Mutating a minibinder against Hcp

The target is the type VI secretion system tube protein Hcp from Rhodospirillales.

Target sequence: MAIYVKYDGIDGDATHDKHKKWIQVNSLQWGTGRAIMTSTGQTSGREASEPSVSEVTFSKELDASSAHLFTEATTGAAGKKVEIHLVSTGSPGDLYLTYELTNALVSGYSVSSGGDRPTESVSINFTKIEMKYTPFDEKHKAGSPIPAGYDMTTTKKV

Starting binder sequence: DDDPYFAGFSPRQRALARRIIERQRALGLTNPEDLFEIARQIVEVYFRFPDNPAIREMVREVLALQ

Co-folded model of the target and the binder:
Amino acid sequence: MAIYVKYDGIDGDATHDKHKKWIQVNSLQWGTGRAIMTSTGQTSGREASEPSVSEVTFSKELDASSAHLFTEATTGAAGKKVEIHLVSTGSPGDLYLTYELTNALVSGYSVSSGGDRPTESVSINFTKIEMKYTPFDEKHKAGSPIPAGYDMTTTKKV
Amino acid sequence: DDDPYFAGFSPRQRALARRIIERQRALGLTNPEDLFEIARQIVEVYFRFPDNPAIREMVREVLALQ
């Protein structure tokens, strides 16, 4: 499955027809445990006592986005929109999953060197998530989308 | 299950992943890596946000697809 990230104002190297200049990532991880509602000191402008911030982590290889994501991790202050598309293997592939993150900031950036090729790890916190699943049949025909939204600043469905 | 896509999953997480995979196969998705990634994503979000009724409903609808 191919994973493309659109970080508002930051271009990557993706060349997929519907995702030109998106950031192509190797993995996307939400974690395996319950969300821990803690504030961190890494995100400027967020209240320390607000149980409203969650994180997602992706891994990627170096591309045009790398320096901009590093800059956002060190100096970014305004929350951005982040879109994440998961496309099935094939050409053009089917858009099975989308995420939209609201008020997103880069909360961590690191480079891991493991012998062959270094990878980058980027952590993004956010205050709202919208998720959409779209089923496809064996003929690549889309069924009805199934949406789910969650605003971390409230307990209400958006 | 020893599949690396599900490393660190509890028995309940693996059981949900298997149900999603079975449903996706029944709808015609055959690529194993796509099946496993979709299931991993949905299970991780489901358990990450356990108090979210919209996510619970979405998973219920995914499992009910025909």
């Amino acid at each position: 499955m191919a994973i493309y990230v659109k970080y508002d104002g930051i271009d990557g190297d993706a060349t997929h027809d519907k995702h030109k200049k998106w950031i192509q990532v190797n993995s996307l991880q939400w974690g395996t445990g319950r969300a821990i509602m803690t504030s961190t000191g890494q995100t400027s402008g967020r209240e320390a006592s607000e149980p409203s911030v969650s994180e997602v982590t992706f891994s990627k290889e170096l591309d045009a986005s790398s320096a901009h994501l590093f800059t956002e991790a060190t100096t970014g202050a305004a929350g951005k929109k982040v879109e994440i598309h998961l496309v099935s293997t094939g050409s053009p592939g089917d858009l099975y999953l989308t995420y939209e993150l609201t008020n997103a900031l880069v909360s961590g950036y690191s480079v891991s060197s493991g012998g062959d090729r270094p990878t980058e790890s980027v952590s993004i916190n956010f205050t709202k998530i919208e998720m959409k699943y779209t089923p496809f049949d064996e003929k690549h025909k889309a069924g009805s989308p199934i949406p789910a939204g969650y605003d971390m600043t409230t307990t209400k469905k958006v | 299950d020893d599949d690396p896509y599900f490393a660190g999953f509890s028995p309940r997480q693996r059981a949900l992943a298997r149900r999603i995979i079975e449903r996706q196969r029944a709808l015609g998705l055959t690529n194993p890596e796509d099946l496993f990634e979709i299931a991993r994503q949905i299970v991780e979000v489901y358990f990450r946000f356990p108090d979210n009724p919209a996510i619970r409903e979405m998973v219920r609808e995914v499992l009910a697809l025909q």

Every structure here is predicted, and every binding outcome is inferred from those structures rather than measured.

Problem 1. What does E44K, in the binder's second helix, do to the starting design?

Solution. It is predicted to diminish binding greatly. Binder E44 accepts hydrogen bonds from the backbone of target W30 and G31. Lysine still rests against W30 but bonds to target Q29 instead. Its amine cannot serve as an acceptor, which probably explains the loss.

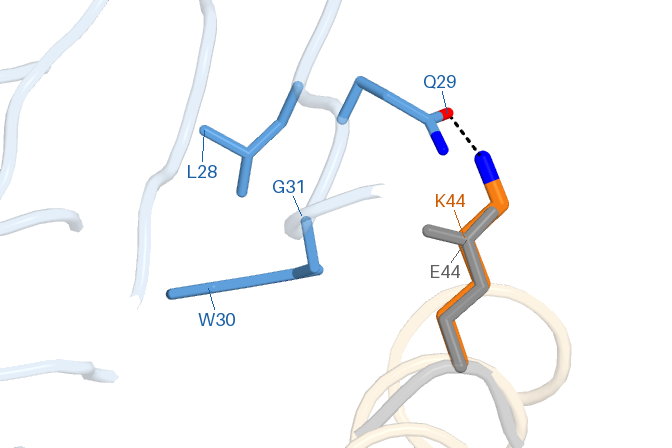
E44K beside target Q29, W30 and G31, with the old side chain gray, the new one orange and target residues blue. Each close-up shows one of several predicted models, with close polar atoms joined by dashes; only those that persist from model to model count as bonds in the text.

Problem 2. How does E37R, on the same helix, compare with the start?

Solution. This charge reversal is predicted to diminish binding sharply. Arginine keeps the glutamate's contact with target M1 and adds hydrogen bonds to the backbone of target M1 and N26. However, binder Q24 leaves target Y133 and binder F9 leaves target T32, so the local gain may disturb the wider fit.

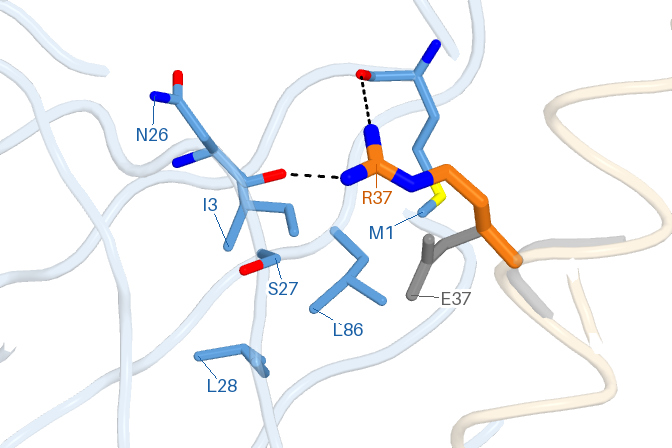
E37R with target M1, N26 and L86.

Problem 3. What follows from E37L+N52V+A54Y+M58V?

Solution. Binding is predicted to be much diminished, and the binder cannot be placed reliably. In the start, A54 and M58 of its third helix both lie against target A148, with M58 also reaching target M131 and I146. Tyrosine might crowd this patch and valine underfill it, but neither mutation is isolated.

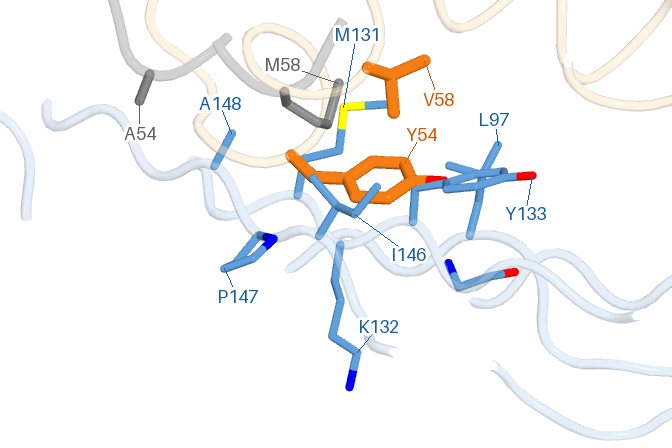
A54Y and M58V overlaid on the starting pose, near target M131, I146 and A148.

Problem 4. How does G28K+V45P+P50N+E61Q fare?

Solution. The set is predicted to diminish binding severely, leaving no trustworthy pose. Binder V45 originally nestles among target W30, Y99 and M131. Proline lacks the amide hydrogen a helix needs and could distort this part of the second helix, although the other mutations may contribute.

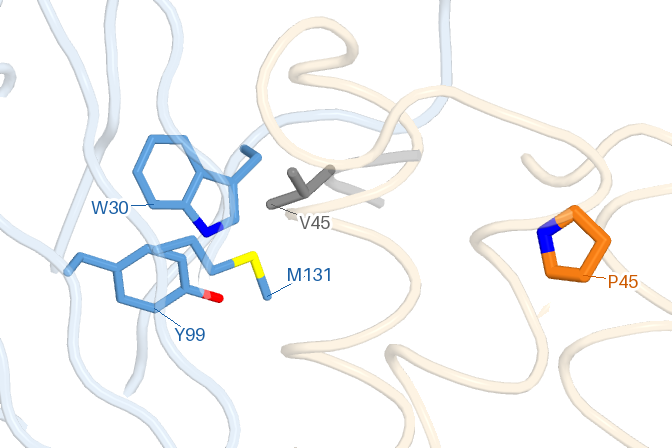
V45P overlaid on the starting pose, with target W30, Y99 and M131.

Problem 5. What is the effect of G28K+E44T+N52V+V62M?

Solution. It is predicted to diminish binding. Binder K28 moves against target E138, while V52 and M62 preserve contacts with target Y150 and Y133, respectively. The short T44 loses the glutamate's bonds to the target backbone, and binder R48 loses its own. Those losses are a plausible cause, though the mutations cannot be separated.

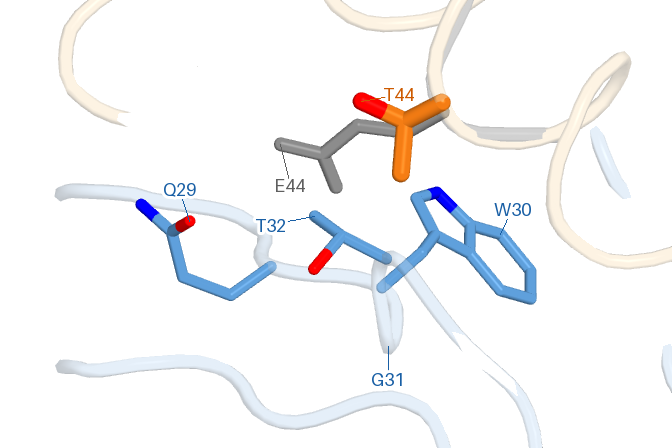
E44T beside target Q29, W30, G31 and T32.

Problem 6. Where does N31D+E44F+F49Y+L65A stand against the start?

Solution. Together these are predicted to diminish binding greatly. Binder F44 only grazes target W30, with no hydrogen bond. The loop residue F49 lies against target A35, S54, F126, Y150 and M152, whereas tyrosine merely skims S54 and F126. Binder A65 gives up leucine's contacts with target Y133, P135 and I146. Any of these losses could matter.

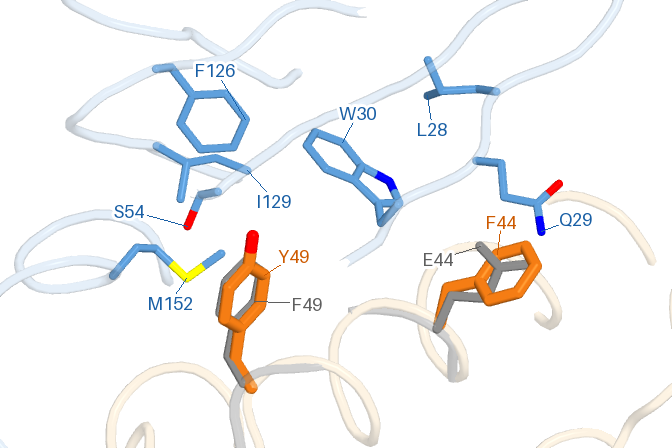
F49Y and E44F with target W30, S54, F126 and M152.

Problem 7. What happens with L29V+N31M+R48F+P50V?

Solution. The prediction is for strongly diminished binding, with the new contacts uncertain. Before the mutations, binder L29 meets target Y96, binder P50 meets target R34, and binder R48 bonds to the backbone of target W30. Phenylalanine cannot supply that side-chain bond, one possible cost among several.

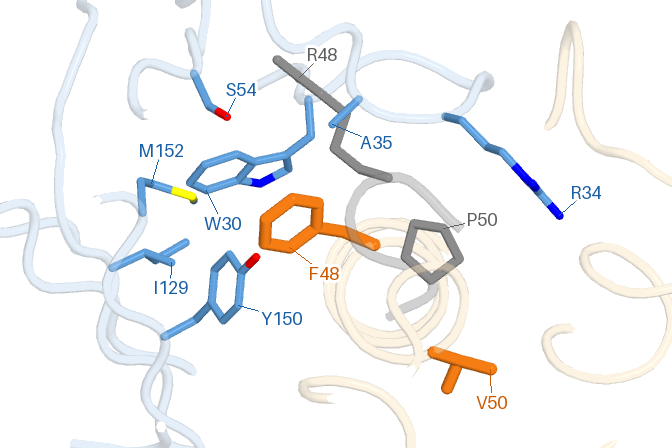
R48F and P50V overlaid on the starting pose, near target W30, R34 and A35.

Problem 8. What does F47Y, late in the second helix, do?

Solution. It is predicted to boost binding, and this design becomes the running best, so later designs build on Y47. Either ring only brushes target T32, G33 and R34. A hydroxyl may suit this polar edge, but the contacts do not explain the gain.

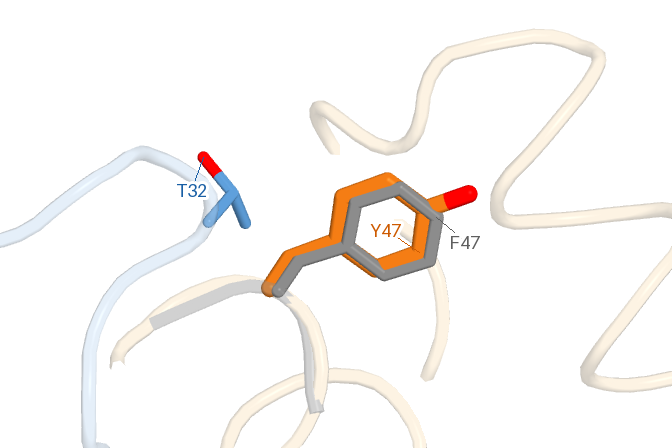
F47Y beside target T32.

Problem 9. How does L27R+R48G+A54G+M58F compare with the running best?

Solution. It is predicted to diminish binding heavily, and no dependable pose emerges. R48G removes a side chain that bonds to the backbone of target W30, and A54G removes a methyl near target A148 and K157. Glycines also tend to loosen helices, though no single cause is established.

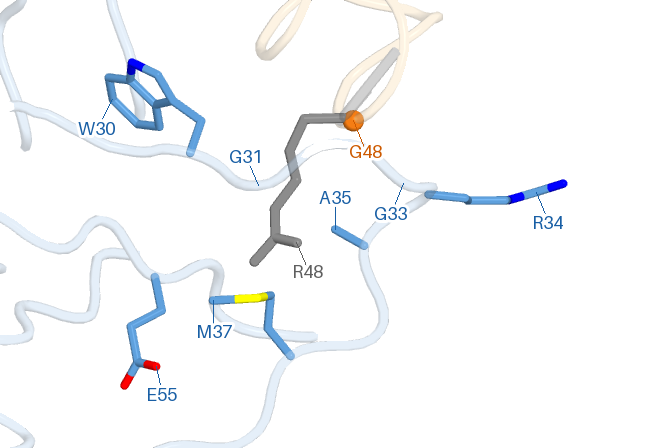
R48G overlaid on the earlier pose, with target W30, G31 and A35.

Problem 10. What does E44K do now that Y47 is present?

Solution. Again it is predicted to diminish binding greatly. Lysine touches target W30 but forfeits the bonds to the W30 and G31 backbone, and binder Q41 loses its bond to target Y99. The same result in both backgrounds strengthens the case for an acceptor at binder position 44.

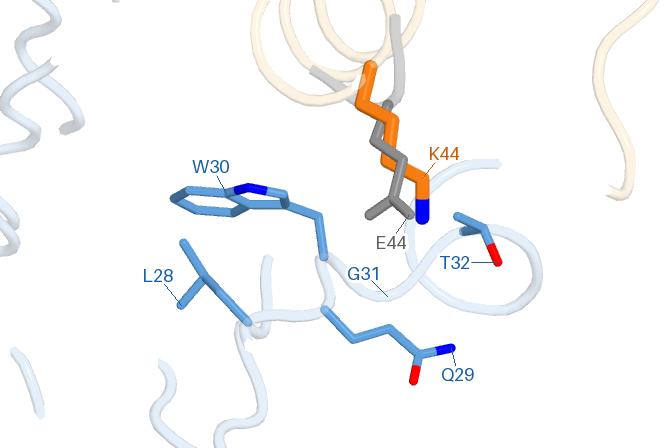
E44K with target Q29, W30, G31 and T32.

Problem 11. What comes of N31Y+D34E+E44T+Y47R?

Solution. Binding is predicted to be far weaker. Binder Y31 finds target H140, but lengthening D34 to glutamate sacrifices hydrogen bonds to the target's M1 backbone and T89 side chain. Binder T44 again misses the target backbone, and R47 makes no lasting contact. Side-chain reach seems important, though the blame cannot be divided.

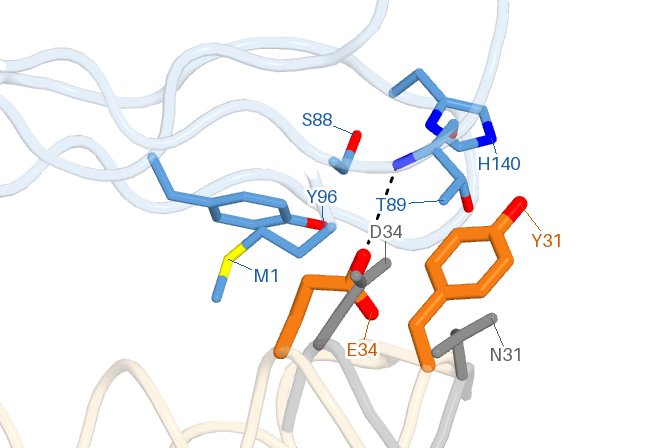
D34E and N31Y with target M1, S88, T89, Y96 and H140.

Problem 12. How does V62F, in the third helix, fare?

Solution. This mutation alone is predicted to diminish binding sharply. Phenylalanine contacts target Y133 just as valine does, but binder Q24 and L65 no longer pack against that tyrosine. The larger ring probably displaces its neighbours from a surface they share.

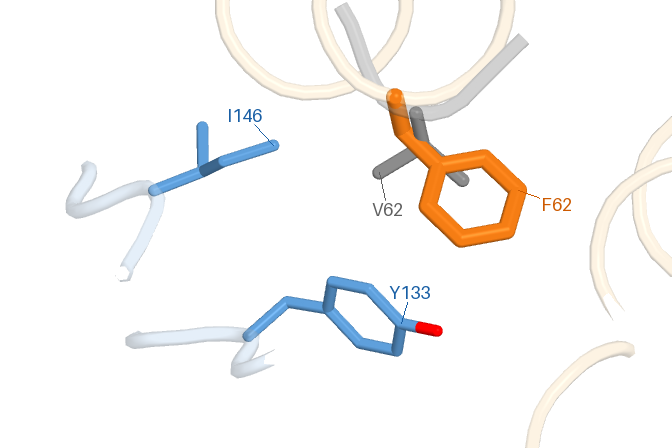
V62F beside target Y133 and I146.

Problem 13. What is the effect of Q41E, in the middle of the second helix?

Solution. It is predicted to diminish binding greatly. Glutamate keeps the hydrogen bonds to target W30 and Y99 but loses the one to the backbone of target L28, and binder E44 loses its backbone bonds too. Glutamine both donates and accepts, whereas glutamate only accepts. Placing a charge against the nonpolar target L86 and L97 likely adds to the cost.

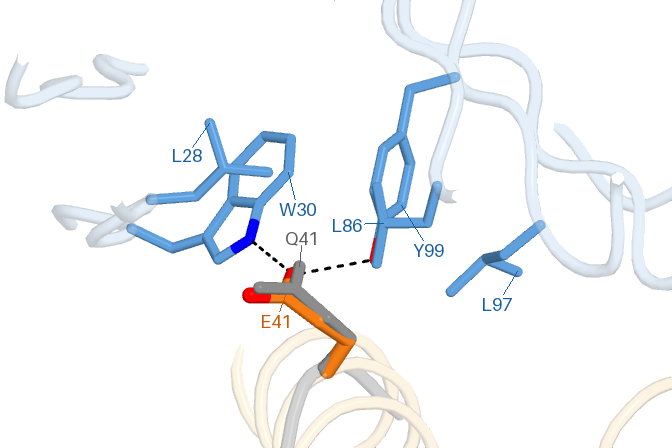
Q41E among target L28, W30, L86, L97 and Y99.

Problem 14. What happens with D3R+L27Q+E33D+I42L?

Solution. The combination is predicted to boost binding, and all four mutations join Y47 in the running best. Binder L42 settles against target Y133, which isoleucine only grazes, and binder I55 gains contact with target M131. Binder R3 has no stable target contact, while Q27 and D33 make only glancing ones. Better nonpolar packing may outweigh the lost bonds from binder E44 to target G31 and binder R48 to target A35, but no mutation can be credited alone.

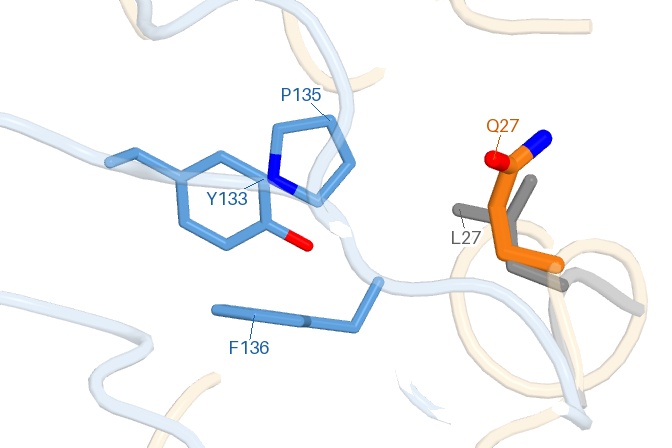
L27Q near target Y133, P135 and F136.

Problem 15. How does Q13L+R40I+I55V+V62I compare with this running best?

Solution. It is predicted to diminish binding severely. Binder I40 cannot make arginine's bond to the backbone of target L28, and the shorter V55 draws back from target M131. Binder I62 still meets target Y133, but binder Q24 loses its bond there. Binder position 13 has no steady contact either way. Several losses may be adding up.

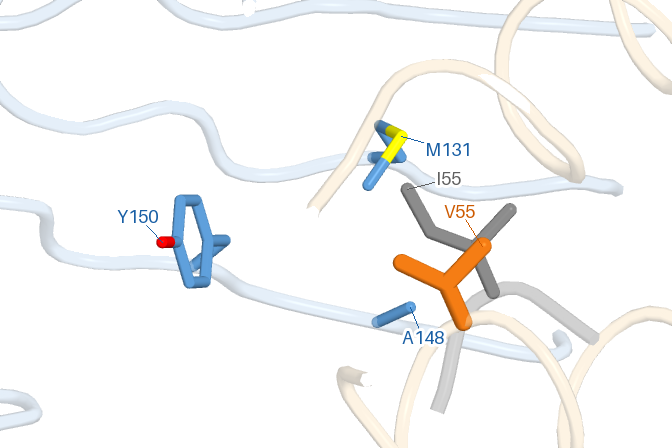
I55V with target M131, A148 and Y150.

Problem 16. What does A54E, in the third helix, do?

Solution. Diminished binding is predicted. Glutamate stays against target A148 and adds a bond to the backbone of target G149. Meanwhile, the bonds from binder Q24 to target Y133 and from binder E44 to target W30 disappear, so the new bond apparently fails to repay them.

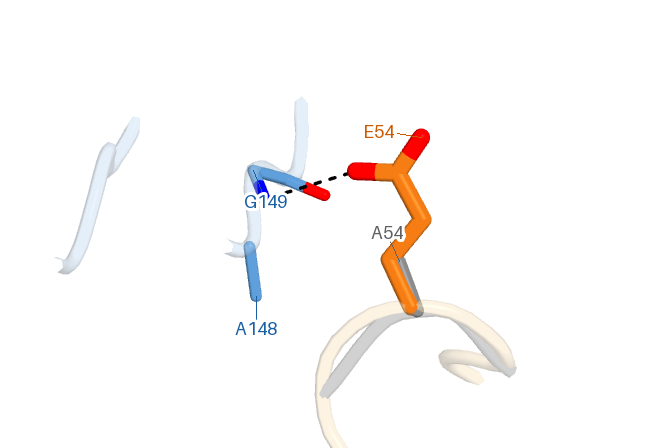
A54E beside target A148 and G149.

Problem 17. What follows from N31D, in the loop before the second helix?

Solution. It is predicted to leave binding essentially unchanged, and the running best keeps N31. Aspartate sits closer to target T89, and binder F9 and Q13 regain contact with target T32. Extra contacts evidently need not improve a prediction.

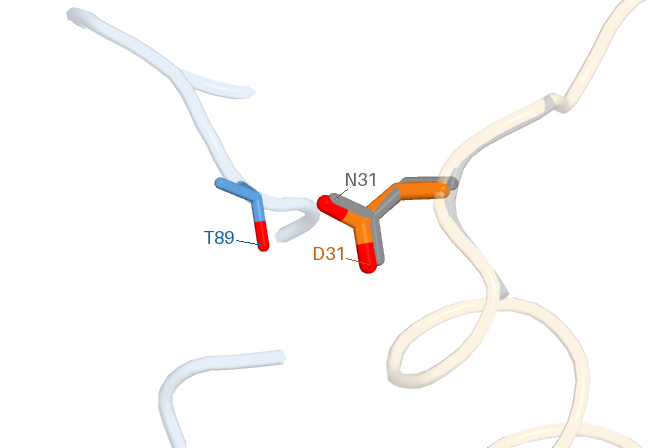
N31D beside target T89.

Problem 18. How does Q24E+R40Y+A54V+M58I fare?

Solution. These mutations are predicted to diminish binding greatly. Binder E24, V54 and I58 retain their predecessors' partners, while Y40 trades the bond to the target's L28 backbone for contact with target Q29. Binder E44 also loses its bond to target W30, and binder I55 and L65 part from target M131 and I146. The damage appears spread out, with no mutation singled out.

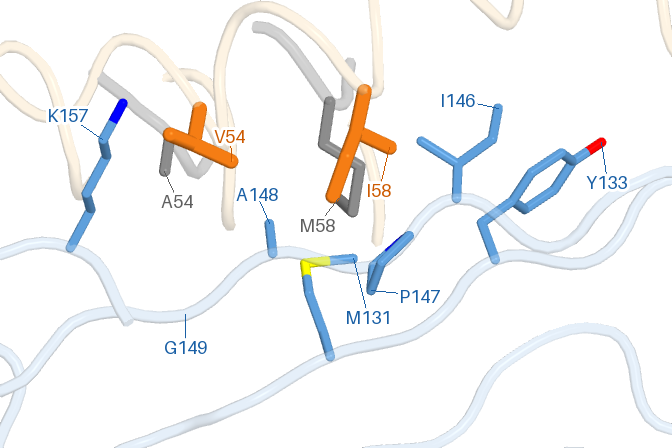
M58I and A54V with target M131, I146, A148 and K157.

Problem 19. What is the effect of Q27G+L42F+R48P+E61D?

Solution. The set is predicted to diminish binding drastically, and the binder's placement is unresolved. In the running best, R48 lies along target W30 and G31 and bonds to target S54. Proline would remove that bond and could strain the helix, while binder F42 might crowd target Y133. Both explanations remain conjecture.

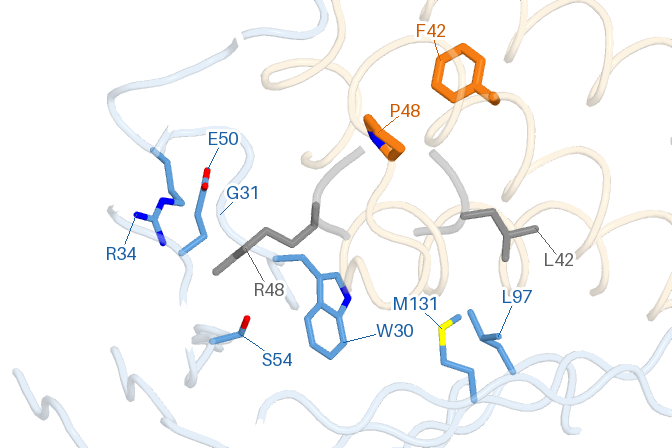
R48P and L42F overlaid on the earlier pose, near target W30, S54, L97 and M131.

The best design overall comes from Problem 14. It carries D3R+L27Q+E33D+I42L+F47Y, which together are predicted to boost binding over the start.

Final binder sequence: DDRPYFAGFSPRQRALARRIIERQRAQGLTNPDDLFEIARQLVEVYYRFPDNPAIREMVREVLALQ

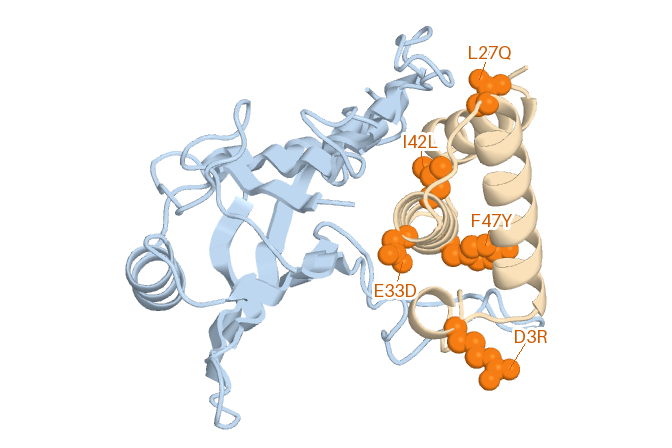
The final complex, with the target pale blue, the binder pale orange and side chains that differ from the start as orange spheres.

Against Hcp, the predictions favor a second helix with precisely matched polar groups. The clearest cases are binder Q41, a neutral donor and acceptor for target L28, W30 and Y99, and binder E44, an acceptor for the target's W30 backbone. Glutamate is also preferred to arginine at binder position 37. Combined mutations give less direct support for a short D34 beside target M1 and T89, and for arginines at binder positions 40 and 48.

Around these, the favored design packs nonpolar side chains: V45 against target W30, Y99 and M131, F49 against target F126 and Y150, I55 and M58 against target M131, L42 and a compact V62 against target Y133, and L65 against target P135 and I146. Tyrosine is preferred to phenylalanine at the binder's peripheral position 47. The predictions argue against lysine at binder position 44, glutamate at 41 or 54, a bulky ring at 62 and, more tentatively, proline or glycine in the contacting helices. They also disfavor new hydrogen bonds that come at the expense of established ones.